Substitutions in a nanobody directed at a Chloroflexota HIT family protein

The starting design was a nanobody modelled against a HIT family protein from Chloroflexota, with all three CDR loops and part of its framework at the interface. All structures and binding changes were predicted computationally, and none was measured. Residues are numbered sequentially along each chain, without antibody numbering.

Target sequence: MNKHAPSAYICPFCLLIQEKENSHTQLKQSDLVFQTENITAFMATRKWTNNKGHVLIIPNKHFENIYDLPLVLSSKIHSLSKDIALAMKAEYQCDGVILRQHNEPAGDQHIWHYHLHVIPRYKNDNFHTSEKSPFEIHERAKYAERLKGQLIGMGNKIKE

Starting nanobody: QVQLVESGGGLVQAGGSLRLSCVVSGSISDFYFMGWYRQAPGKQRELVAAIFGLRSTYYVDSVKGRFTISKDNAKKTVYLQMNSLKPEDTADYFCNLNEFLSVPDGVWGQGTQVTVSS

The two are predicted to dock like this:
Amino acid sequence: MNKHAPSAYICPFCLLIQEKENSHTQLKQSDLVFQTENITAFMATRKWTNNKGHVLIIPNKHFENIYDLPLVLSSKIHSLSKDIALAMKAEYQCDGVILRQHNEPAGDQHIWHYHLHVIPRYKNDNFHTSEKSPFEIHERAKYAERLKGQLIGMGNKIKE
Amino acid sequence: QVQLVESGGGLVQAGGSLRLSCVVSGSISDFYFMGWYRQAPGKQRELVAAIFGLRSTYYVDSVKGRFTISKDNAKKTVYLQMNSLKPEDTADYFCNLNEFLSVPDGVWGQGTQVTVSS
């Protein structure tokens, strides 16, 4: 039994995909970083003090966890995570990146829609002991635009 | 392997319009970046317009408000609608598609010539 979402679960990530901004989600359309027909990357609504601007990558279709995720979507999500990590390194000048995911309650899953985290890291950032706090809407929108700019630049094949 | 064919170029009077088409031999739903580039004689190739992901767009400042990039997944085609054309828009126009943003080259077409007469 790999399903843990409560009955009548209102998924905040599905609301983002549906372009709905309501009381069931903190996500805004301005949080979008990159979106295809199959997958979406967006700015997280919370931050660590020294590790602002981490990104979540999700399948557009609702899959609760890794066990239900089709391998083709897993491959696309992982491929996009590389592009996001490169954009972060260029834009944030971070010293490294964490890719992580949480599956099931014992794996610390709290949103019942598969998501991969891409987290910028810095030397001496105290990441493992720092606290999360809300990431202000207008500030995270600026972070999303910064990463979009890097991703557009990466797509431009004329750069020297 | 994916192939691209551009069409729709030609001679047009200043102030006129053209629509360029880039027909793709495979599905375009998997490409992260679909760009139109141009190269004028003696100049370097430059990015003119792009679709980034599902529906985000980019335009170089010199064409904003005049050019529109769009796509049709069913027709496997990327379009560049060019309005209010100027002699400075005279160039070879190329489309380039890449599946991932970090790939060095993507896929290029052969180009289509646009000449704008004064």

Binder Tyr32, Phe52 and Leu101 gathered around target Phe34, while binder Phe33, Phe52 and Tyr58 met target Ile152 on a helix. CDR2 made a backbone hydrogen bond with target Gln35, CDR3 bonded to target Asp83, and the framework lay against target Asn156 to Ile158.

The first candidate, with the CDR3 substitutions N98S, L101V and V103M, ranked far worse than the start. Ser98 bonded to target Lys159 instead of Gly155. Val101 kept some packing but lost target Phe34 and the backbone bonds to Asp83 and Lys157, and Met103 also let go of Lys157. The pose shifted, and the start remained the incumbent, the best design so far.

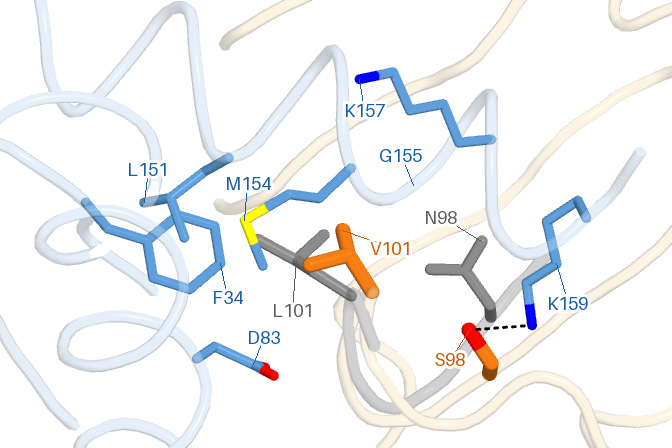
L101V and N98S near target Phe34, Asp83 and Gly155, with old side chains gray, new ones orange and target residues blue. These views use one predicted model apiece and draw its polar contacts as dashes; only those that persist from model to model count as bonds in the text.

Together, F52I and Y58R in CDR2 were predicted to be strongly deleterious. Both positions kept their partners, target Phe34 and Ile152 for Ile52 and Ile152 for Arg58, so their own contacts did not explain the decline. Elsewhere, binder Phe33 left target Ile152 and Asn156.

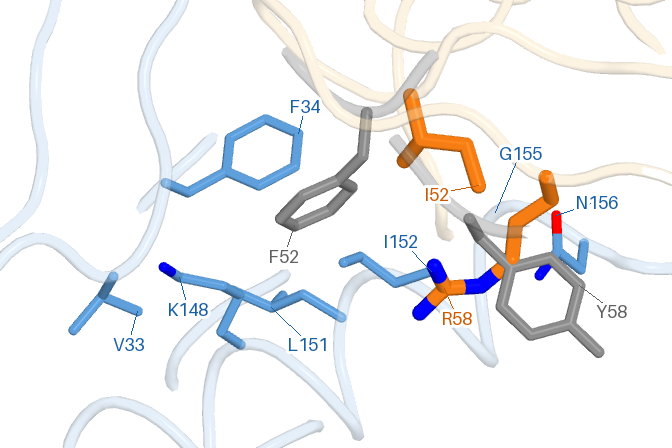
F52I and Y58R near target Phe34 and Ile152.

With Y32M, F33N and Y58E, the modelled interaction became much weaker. In CDR1, Met32 lost target Leu80, and Asn33 exchanged aromatic packing for a hydrogen bond to the target Gly155 backbone. Glu58 placed a charge against target Ile152, and the pose shifted. Poorer hydrophobic cover was a plausible cause.

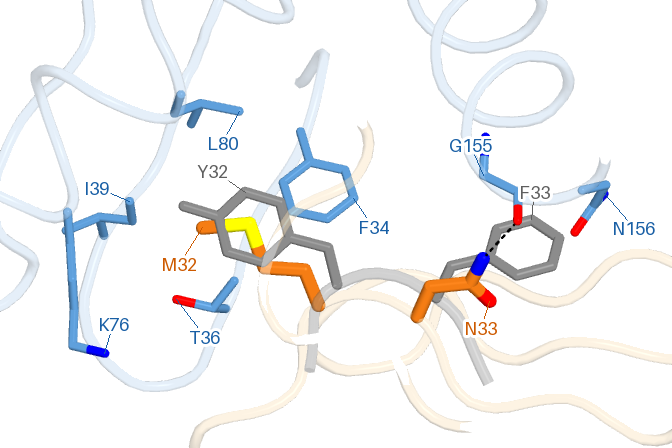
Y32M and F33N near target Phe34, Leu80 and Gly155.

The candidate carrying Y32H, Y58H and G106D ranked better and became the incumbent. His32 retained target Phe34 but gave up Thr36 and Leu80, His58 stayed on target Ile152, and CDR3 position 106 had no persistent contact before or after. These contacts offered no clear reason for the gain.

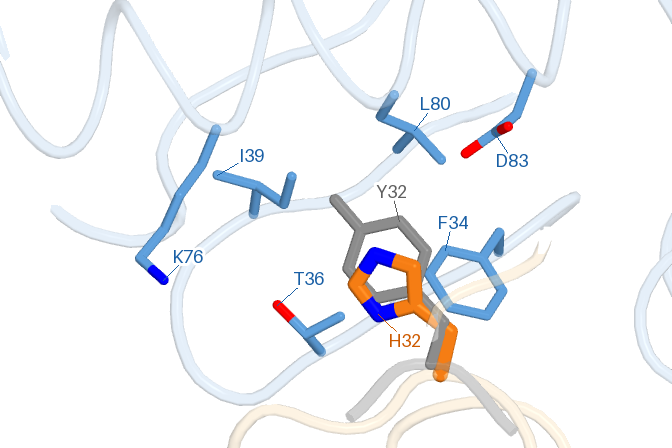
Y32H near target Phe34, Thr36 and Leu80.

Pairing F33I with F100S was predicted to be highly damaging. Binder Phe100 had by now covered target Phe34, Asp83, Leu151, Met154 and Gly155, whereas serine offered only a hydrogen bond to Asp83. Ile33 kept target Ile152 but lost Gly155 and Asn156, and the nanobody moved. Removing both rings probably left this largely nonpolar surface underfilled.

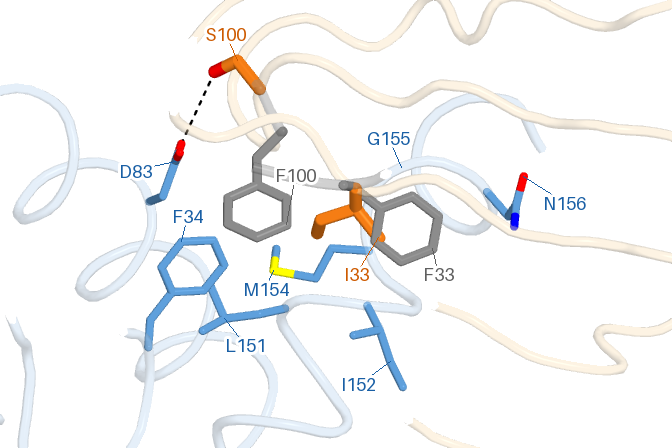
F33I and F100S near target Phe34, Asp83 and Ile152.

S29R, F52Y and R55T together ranked far worse than the incumbent. Thr55 lacked the arginine's salt bridge to target Glu19, and Tyr52 kept target Phe34 and Ile152 but lost Lys148 and Leu151 as the pose changed. Binder position 29 was peripheral in both models. Either the missing charge or a hydroxyl in nonpolar surroundings could have contributed.

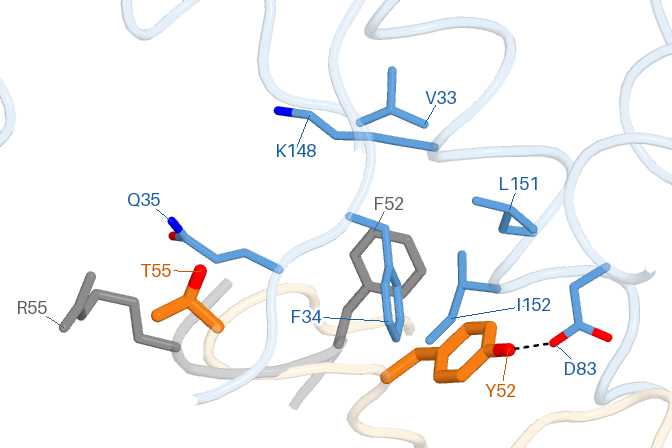
F52Y and R55T near target Phe34, Gln35 and Leu151.

The combination of F31I and L101I was predicted to be beneficial and was carried forward. Leu101 had been touching target Asp83 and Met154; isoleucine added Phe34, Leu151 and a backbone hydrogen bond to Asp83, suggesting a closer fit. Binder position 31 had no lasting contact either way, although neighbouring Asp30 gained a bond to target Asn38. Neither substitution was tested alone.

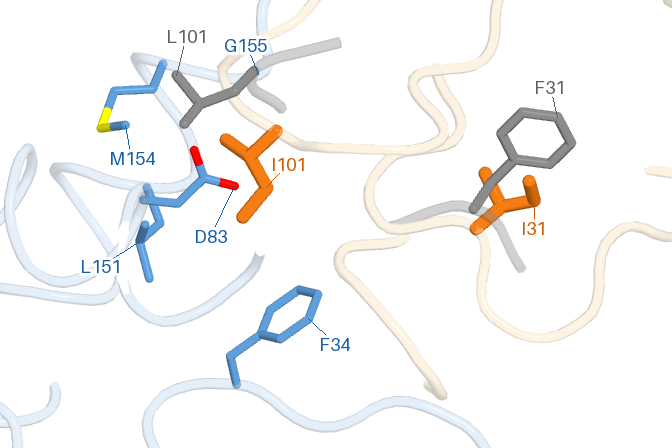
L101I and F31I with target Phe34, Asp83 and Leu151, the old binder overlaid on the new pose.

Introducing F52W, L97F and the reversion I101L greatly weakened the modelled interaction. Trp52 added target Lys148 to the existing contacts, Leu101 lost target Asp83, and position 97 still only grazed target Lys157. Crowding by the indole or loss of the Asp83 bond may have been responsible.

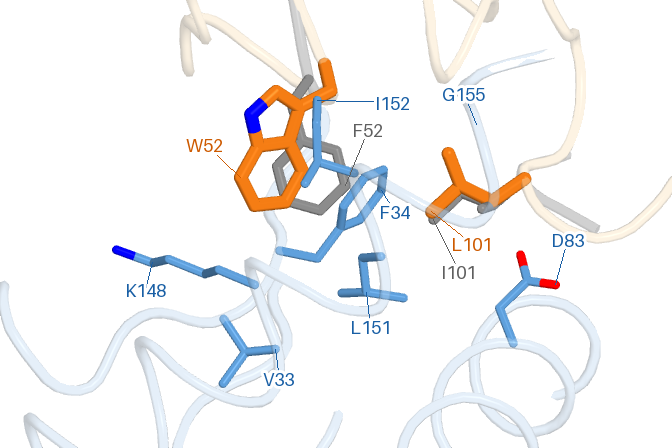
I101L and F52W near target Phe34, Asp83 and Lys148.

F52L alone ranked better and gave the next incumbent. Leucine kept the ring's contacts with target Phe34, Leu151 and Ile152 and also reached Lys148. This hydrophobic site between strand and helix apparently needed no aromatic residue. Shape may have mattered as well as size, since isoleucine had fared badly here, albeit alongside Y58R.

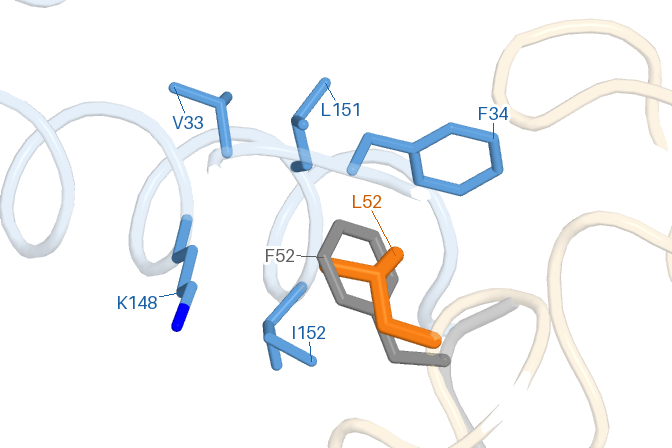
F52L among target Phe34, Lys148, Leu151 and Ile152.

With F33I, L54I and S56V, the modelled interaction grew stronger, and all three were retained. Ser56 had only brushed target Lys148, whereas valine lay against it and target Leu32 to Gln35. Ile33 kept target Ile152 and traded Gly155 and Asn156 for Phe34 and Leu151, while Ile54 preserved the backbone bond to target Gln35. The pose shifted, bringing binder Asp30 onto target Thr36 and Lys76, and binder Ile31 onto target Phe34. Broader nonpolar packing plausibly helped. F33I had also appeared in a much poorer candidate, a reminder that a group's outcome need not apply to each member.

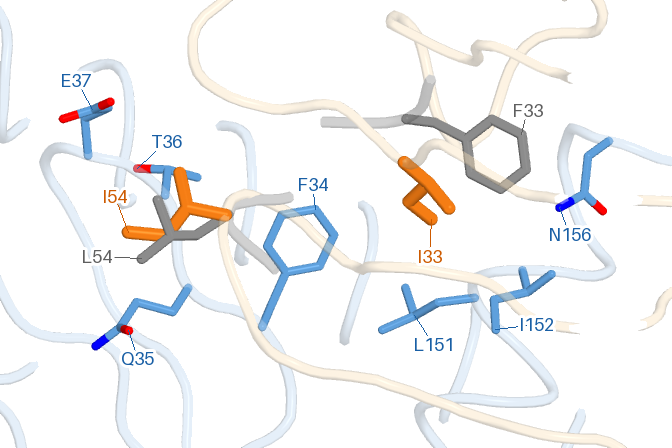
L54I and F33I near target Phe34, Gln35 and Ile152.

N98I was predicted to be neutral, leaving the incumbent in place. The asparagine's hydrogen bond to the target Gly155 backbone disappeared, but isoleucine still touched Gly155 and added Ile152. The extra packing may have offset the lost bond.

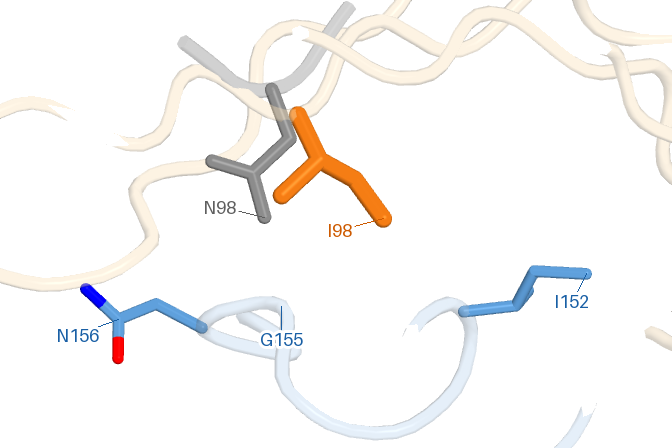
N98I beside target Ile152, Gly155 and Asn156.

A candidate with I31L and I54L ranked worse. Ile31 had nestled among target Phe34, Ile39, Lys76 and Leu80, of which leucine reached only Ile39. Leu54 kept its backbone bond to target Gln35 but no longer packed against it. Because the residues are isomers, the result suggested a preference for beta branching at one or both positions.

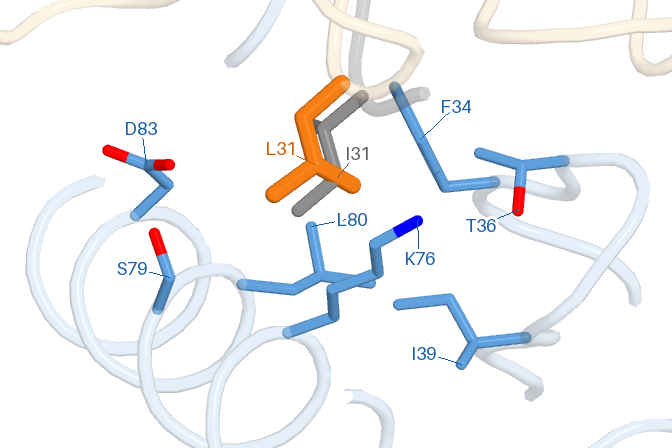
I31L near target Phe34, Ile39, Lys76 and Leu80.

Combining N98I with P104G left the ranking about the same, and neither was adopted. Ile98 again gave up the hydrogen bond, this time resting on target Gly155 and Asn156. Binder position 104 made only glancing contact as proline or glycine, so its rigidity seemed dispensable.

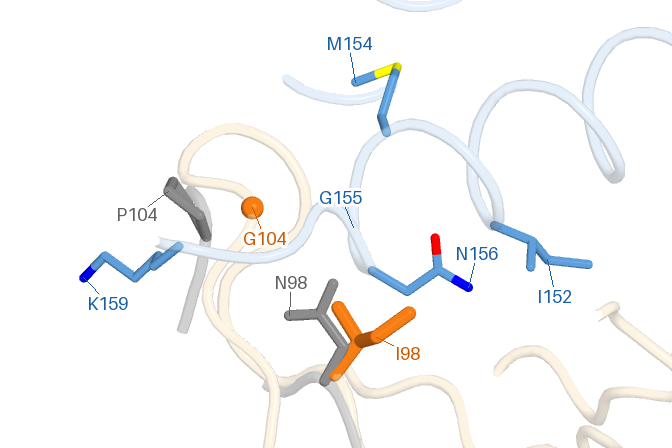
N98I and P104G near target Met154, Gly155 and Asn156.

The single substitution I33Y was predicted to be deleterious. Tyrosine bonded to the target Ile152 backbone and touched Gly155, but abandoned Phe34 and Leu151. Binder Ile101 also lost target Phe34. The new polar bond apparently did not repay the lost hydrophobic packing.

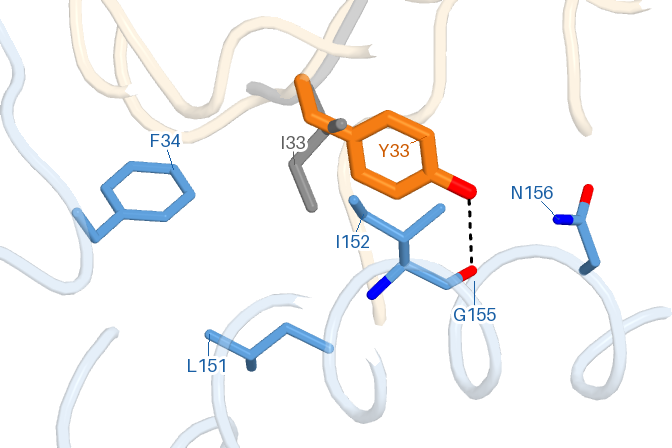
I33Y near target Phe34, Leu151 and Ile152.

R55Y, P104E and D106S jointly weakened the modelled interaction. Arg55 had formed a salt bridge with target Glu19 and hydrogen bonds with Gln29 and Gln35, while tyrosine merely leaned on Gln35. Binder positions 104 and 106 stayed marginal, making the lost polar network a likely, though unisolated, cause.

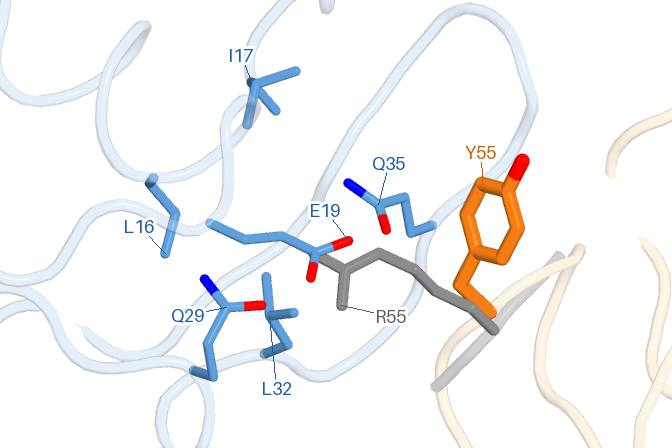
R55Y near target Glu19, Gln29 and Gln35.

The candidate bearing D30Y, H32R and I54N ranked far worse. Tyr30 lost the aspartate's hydrogen bonds to target Thr36 and Asn38 and its salt bridge to Lys76, and binder Ile31 withdrew from target Ile39, Lys76 and Leu80. Arg32, replacing a scarcely engaged histidine, bonded to target Ser79 and Asp83. Asn54 gained a bond to target Glu37 but packed less. These polar gains seemingly could not compensate for the loosened CDR1.

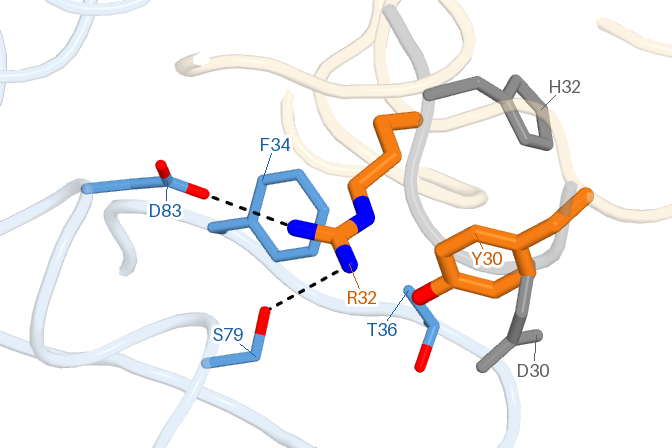
D30Y and H32R near target Thr36, Ser79 and Asp83, the old binder overlaid on the new pose.

The best design overall carried F31I, Y32H, F33I, F52L, L54I, S56V, Y58H, L101I and G106D. It ranked far better than the start, and its interface was predicted with confidence.

Final nanobody: QVQLVESGGGLVQAGGSLRLSCVVSGSISDIHIMGWYRQAPGKQRELVAAILGIRVTHYVDSVKGRFTISKDNAKKTVYLQMNSLKPEDTADYFCNLNEFISVPDDVWGQGTQVTVSS

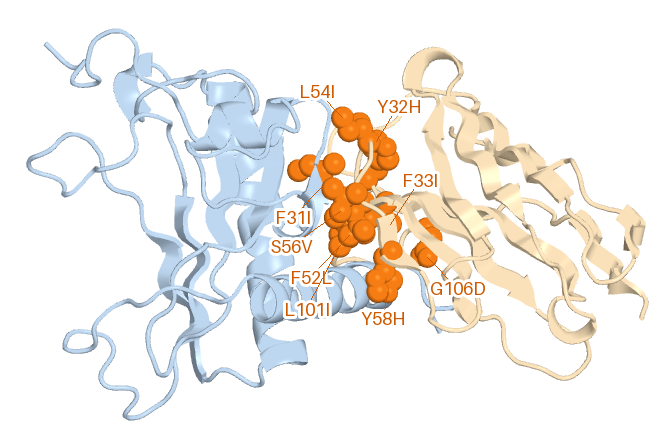
The final complex, with the target pale blue, the binder pale orange and side chains differing from the start as orange spheres.

Against this target, the predictions favored branched aliphatic side chains around target Phe34, Leu151 and Ile152, supplied by binder Ile33, Leu52 and Ile101. Binder Ile31 extended that cover toward target Ile39 and Leu80, while binder Ile54 and Val56 lined the strand where the CDR2 backbone paired with target Gln35. Of the retained substitutions, only F52L was shown to help by itself.

Around this core, the models favored matched polar partners: binder Asp30 for target Thr36, Asn38 and Lys76, binder Arg55 for target Glu19, binder His58 for target Glu145, and binder Ser102 for target Asp83. Binder position 98 accepted asparagine or isoleucine. The predictions argued against tyrosine at binder position 33 and, less certainly because the substitutions came in groups, against larger rings at 52, leucine at 31, valine at 101, and removing the charge at 30 or 55. New hydrogen bonds generally did not make up for lost hydrophobic packing.